Researcher: The target is a DUF5753 domain-containing protein from Streptomyces albidoflavus.

Target sequence: MRLGVPGLLQTEAYARELLRTWRPGDEGWSETQVILRRKRQARLFSDDPPMLSVLVDEAALTRQIGTPEVMRTQLEFVLGMVDTPTCEIQMVPASLGAHGLLGGTLILMTTPRGQTYAYEEAISTGTLVEAPERLQHLGRHWDRLWGRSLSPMETARYLKNALEALP

Starting minibinder: PPPFRVRLIWFESDRPPPAPILNPNPNDPAFVLVDPDGDIIIVPLEDGRAYVVIIDPEGDVFLELFTEEELAEFLR

Every structure here, and every gain, loss or tie, is a computed estimate rather than a measurement.

What happens to the binder with E12D/R15D/A19E/D60N?

Modeller: It underperforms the start in silico by a wide margin. No reliable bound arrangement emerges, so there are no new contacts to inspect. The original E12 and D60 form salt bridges with the target's R63 and R37, which shortening one and neutralizing the other could disturb. With four changes at once, none can be singled out.

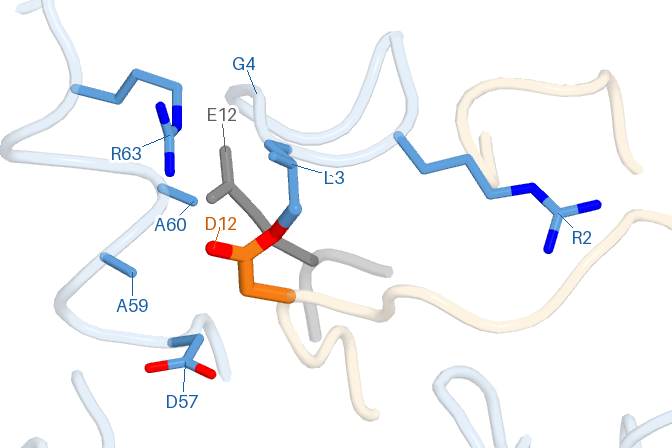
E12D among target R2, L3, G4, D57, A59, A60 and R63, with the old side chain gray, the new one orange and target residues blue. Here and below, any dashes link polar atoms that lie close in one sampled model; a bond that most other predictions lack is treated as absent in the text.

Researcher: What about F62W, in the binder's fifth strand?

Modeller: It comes out ahead in the prediction and becomes the current lead. Tryptophan rests against the same target residues as phenylalanine: G7, L8, R37 and R40. Its larger ring probably covers that patch more fully, and aromatic faces suit both leucine and the long side chains of arginine.

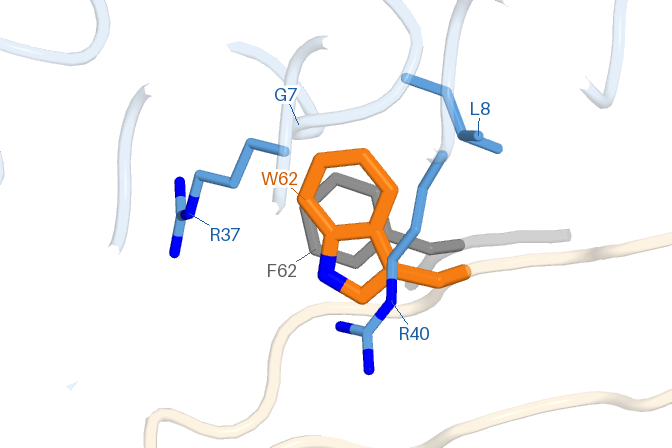
F62W with target G7, L8, R37 and R40.

Researcher: And D56P, in the fourth strand?

Modeller: That variant is far inferior by the score. The binder's D56 forms a salt bridge with target R37, whereas proline holds no lasting contact. Proline also lacks a backbone NH and restricts the chain, so both the lost charge and a distorted strand may contribute.

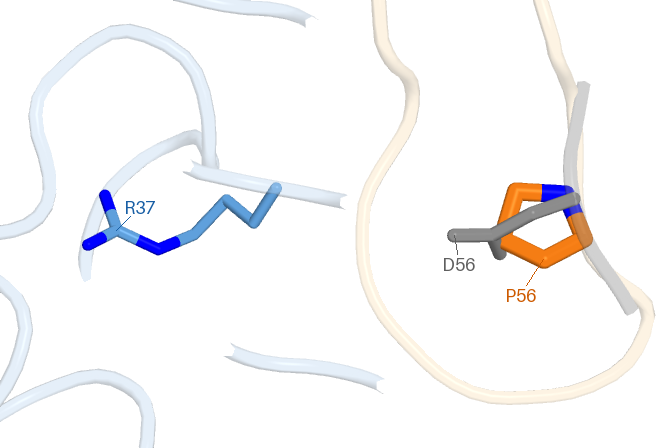
D56P beside target R37.

Researcher: How does R7V fare, in the first strand?

Modeller: It falls far behind in the prediction, and its position on the target becomes uncertain. The binder's R7 makes a backbone hydrogen bond with target L108 and lies against L108 and W142. Valine generally suits strands, so the likelier problem is losing arginine's reach or charge.

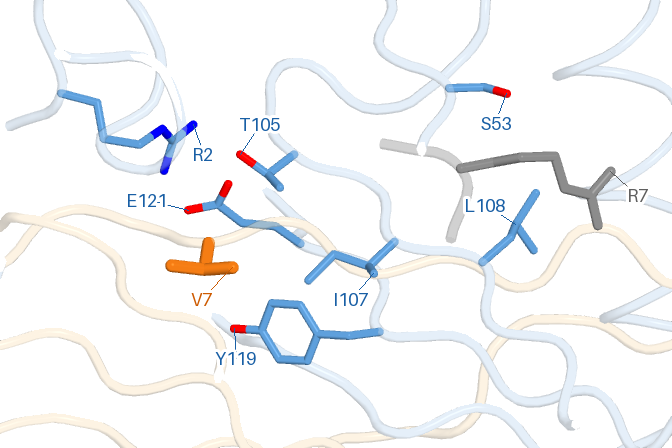
R7V laid onto the earlier design's pose, with target R2, S53, T105, I107, L108, Y119 and E121.

Researcher: What does E12D do by itself?

Modeller: It ties with the current lead and is not kept. In this binder loop, aspartate preserves the salt bridge to target R63 and the hydrogen bond to G4's backbone, though it no longer reaches L3. The shorter acid seems adequate, so it is unlikely to explain the first variant's result alone.

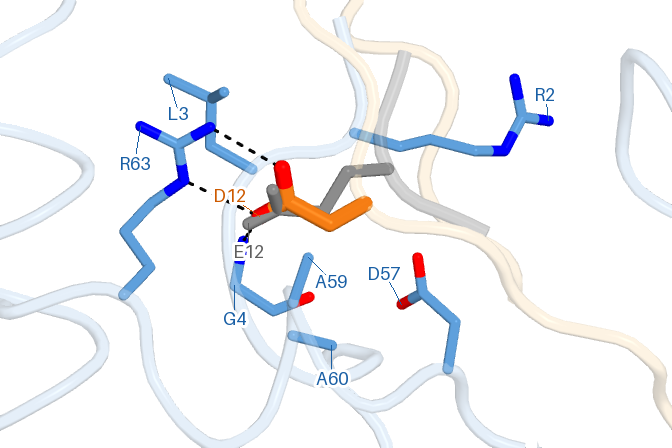
E12D with target R2, L3, G4, D57, A59, A60 and R63.

Researcher: What comes of E12W/I55L/E58V/L63M?

Modeller: The combination heavily underperforms in silico. W12 gives up the salt bridge to target R63 and hydrogen-bonds to the backbone of R2 and L3. The binder's L55 and V58 stay against target Y119 and W22, while M63 touches target L8 in place of L44. Much of the contact survives, and the cause cannot be assigned to one change.

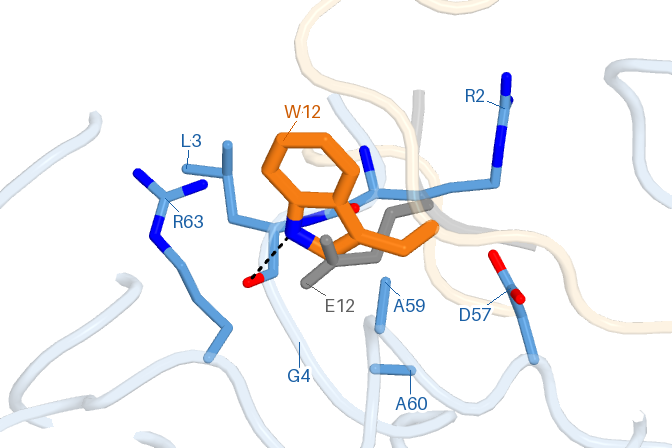
E12W with target R2, L3, G4, D57, A59, A60 and R63.

Researcher: And W10Q, back in the first strand?

Modeller: It is superior by the score and takes over as the current lead. Tryptophan lies against target R2, V5 and P6, with hydrogen bonds to the backbone of G4, L55 and D57. Glutamine keeps only R2 as a partner from that set, but adds a hydrogen bond to target T105. Elsewhere, the binder's R7 gains a salt bridge with target D143. A smaller polar side chain may let the strand settle more comfortably.

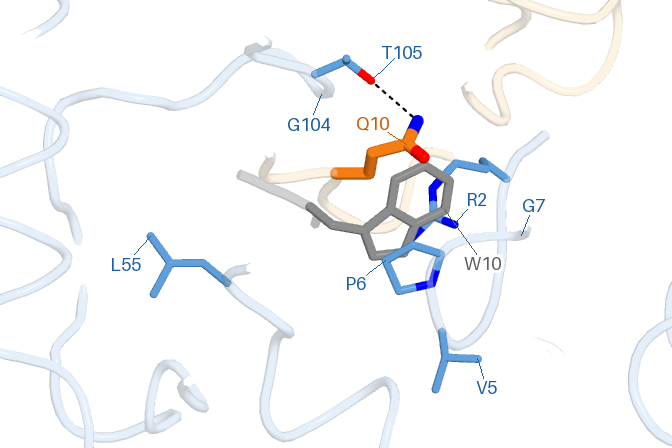
W10Q with target R2, V5, P6, G7, L55, G104 and T105.

Researcher: What is the effect of F31Y, in the second strand?

Modeller: The prediction is essentially unchanged, and the current lead stays. Either ring only grazes target L128, so the added hydroxyl has no evident partner on the target.

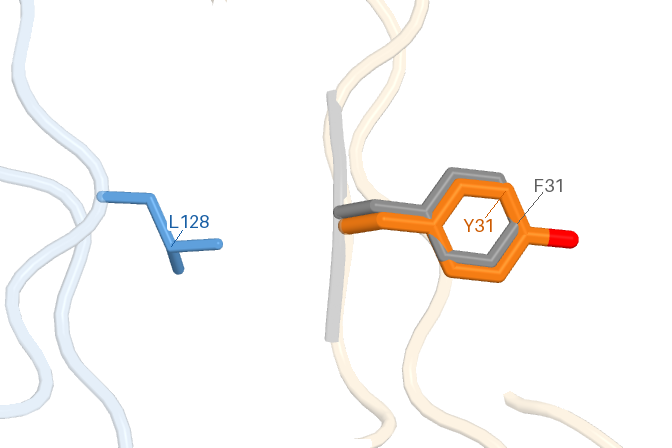
F31Y near target L128.

Researcher: How about P2G/R15E/A19E/P44L?

Modeller: This variant outperforms the current lead in silico and replaces it. The binder's G2 makes a backbone hydrogen bond with target P112, using an NH that proline lacks. E19 makes one with target G126, which A19 only skims in the preceding design. E15 loses arginine's contact with target I123, and position 44 has no consistent target contact before or after. The added backbone bonds may help, but the credit belongs to the group.

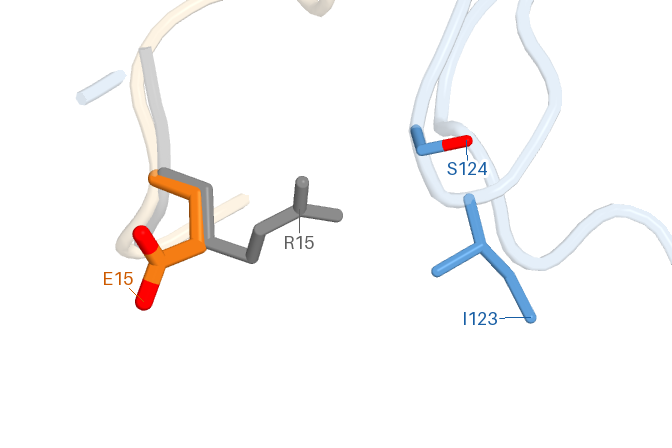
R15E near target I123 and S124.

Researcher: What about D60P, in the fifth strand?

Modeller: It is greatly inferior by the score, with no dependable binding pose. The binder's D60 forms salt bridges with target R2 and R37 and hydrogen-bonds to G7's backbone. Proline's side chain can do none of this and may also bend the strand.

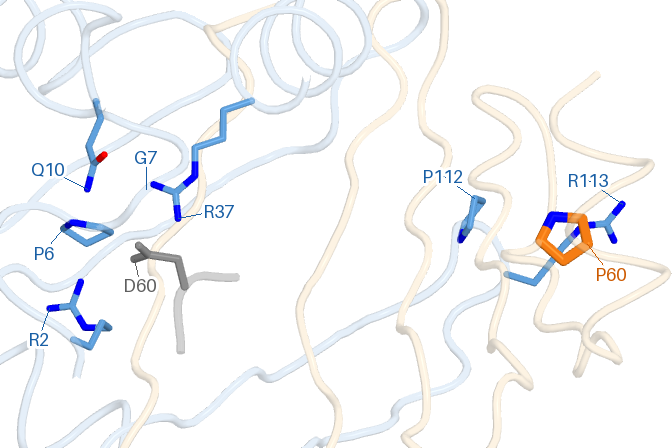
D60P laid onto the earlier design's pose, with target R2, P6, G7, Q10, R37, P112 and R113.

Researcher: And P18M, in the loop after the first strand?

Modeller: It comes out ahead in the prediction and is carried forward as the current lead. Proline touches target E121, S124 and T125. Methionine keeps these, extends to A122 and I123, and adds a hydrogen bond from its backbone to E121. A flexible hydrophobic side chain and a freed backbone NH plausibly fit this target turn better.

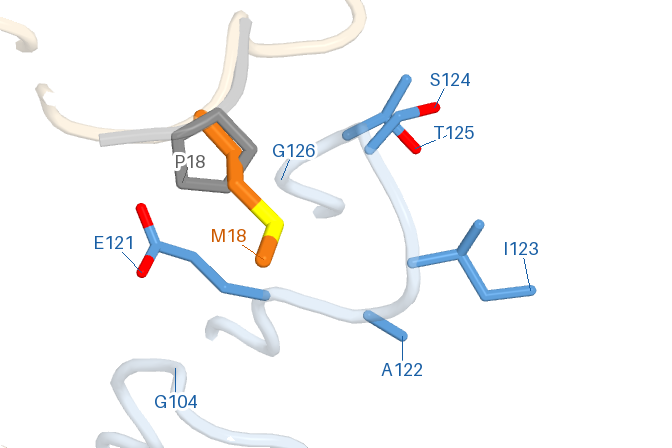
P18M with target G104, E121, A122, I123, S124, T125 and G126.

Researcher: How does P57E do, in the loop between the fourth and fifth strands?

Modeller: It underperforms badly in silico. Proline has no persistent target contact, and glutamate gains a salt bridge with target R23. However, the binder's M18 loses its hydrogen bond to target E121, and its D39 loses a salt bridge to target R40. Proline may be shaping the turn that positions binder D56 and D60, a role worth more than the new charge pair.

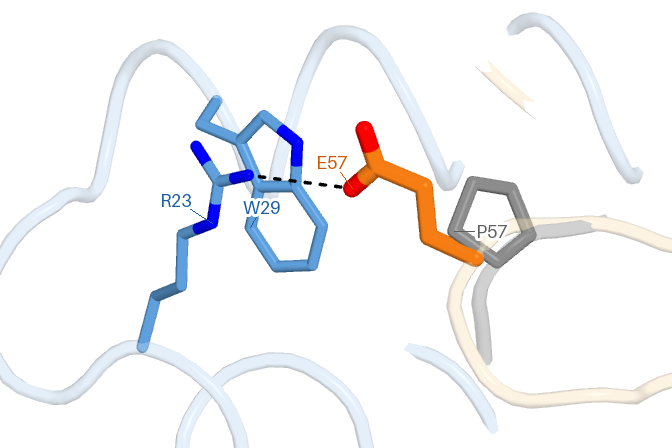
P57E with target R23 and W29.

Researcher: What happens with P1G/I42V/G59S/D60A?

Modeller: It comes out behind in the prediction. A60 loses the salt bridges to target R2 and R37 and the hydrogen bond to G7. The binder's G1 largely lets go of target P112, V42 stays against target M109 and Y119, and S59 leans on target R2. Losing the aspartate is a plausible cause, consistent with the other variants at 60, though it is not isolated here.

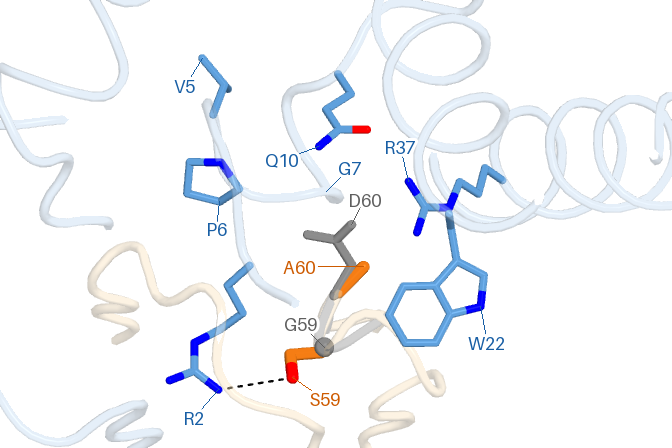
D60A and G59S with target R2, V5, P6, G7, Q10, W22 and R37.

Researcher: And R7E?

Modeller: By the score it is much inferior to the current lead. Glutamate keeps the backbone bond to target L108 and still touches L108 and W142, but the salt bridge with D143 becomes a meeting of two negative charges. Together with R7V, this suggests the site favors a long, positively charged side chain.

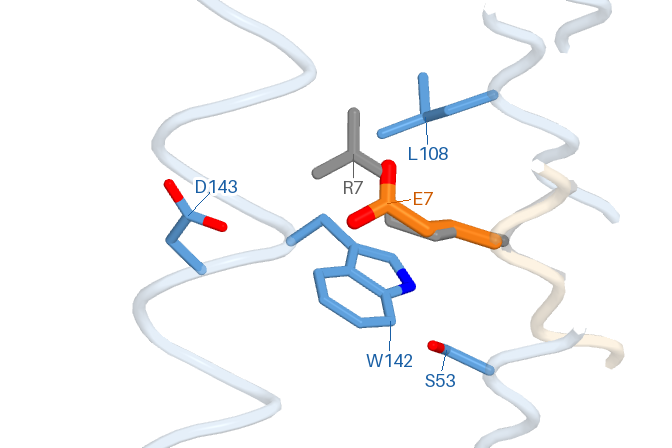
R7E with target S53, L108, W142 and D143.

Researcher: What does F31Y do in the current lead?

Modeller: This time it falls well behind in the prediction, by a large margin. Both rings again only brush target L128, so the local contacts do not explain it. Farther away, binder E19 loses its backbone bond with target G126, and binder D39 its salt bridge with target R40. A change that is neutral in one design need not be so in another.

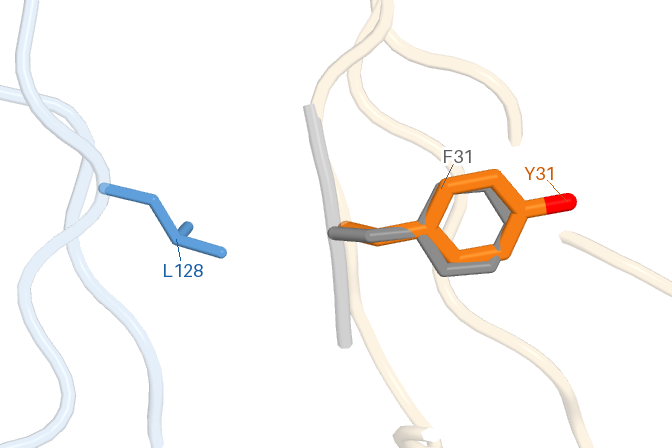
F31Y beside target L128.

Researcher: What about E12V?

Modeller: It is about level by the score and is not adopted. Valine gives up the salt bridge to target R63 and the hydrogen bond to G4. It nestles against L3, D57, A59 and A60, and its backbone hydrogen-bonds to D57. These contacts apparently compensate, so position 12 need not be acidic.

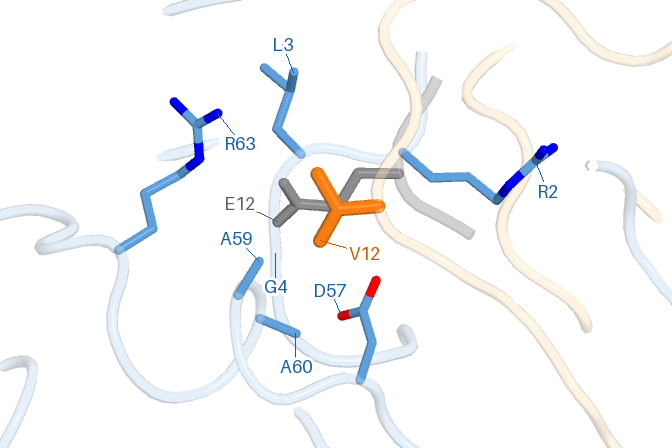
E12V with target R2, L3, G4, D57, A59, A60 and R63.

Researcher: And D14E, in the same loop?

Modeller: It makes no appreciable difference in silico, so the current lead stands. Both acids make only glancing contact with target M1, and the extra length seems to find nothing useful.

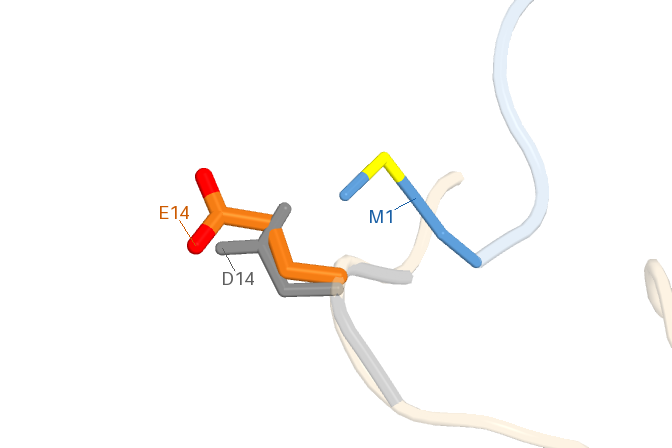
D14E near target M1.

Researcher: Which design is best overall?

Modeller: The one carrying P2G/W10Q/R15E/P18M/A19E/P44L/F62W. It far outperforms the start in silico, and its interface is predicted with confidence.

Final sequence: PGPFRVRLIQFESDEPPMEPILNPNPNDPAFVLVDPDGDIIIVLLEDGRAYVVIIDPEGDVWLELFTEEELAEFLR

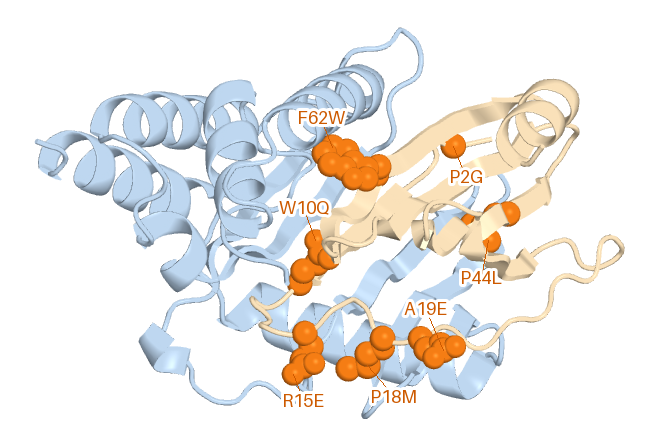
The whole final complex, with the target pale blue, the binder pale orange and side chains that differ from the start as orange spheres.

Researcher: What does this target want from a binder?

Modeller: The predictions favor an extended segment, binder residues 4 to 9, making backbone hydrogen bonds with target M51, S53 and L55 on one side and L106, L108 and T110 on the other. Along that strand, they favor arginine at 7, near target W142 and D143, and polar glutamine over tryptophan at 10, by target T105.

Around target R37, they favor aspartates at binder positions 56 and 60 and a large aromatic at 62, where tryptophan beats phenylalanine. Methionine at binder position 18 suits the target's E121 to T125 stretch. P2G/R15E/A19E/P44L is supported only as a set. Position 12 accepts glutamate, aspartate or valine, and position 14 either acid.

The predictions argue against valine or glutamate at binder position 7 and proline at 56 or 60. They also favor leaving the binder's P57 and F31 alone, since even residues with little target contact can be costly to replace.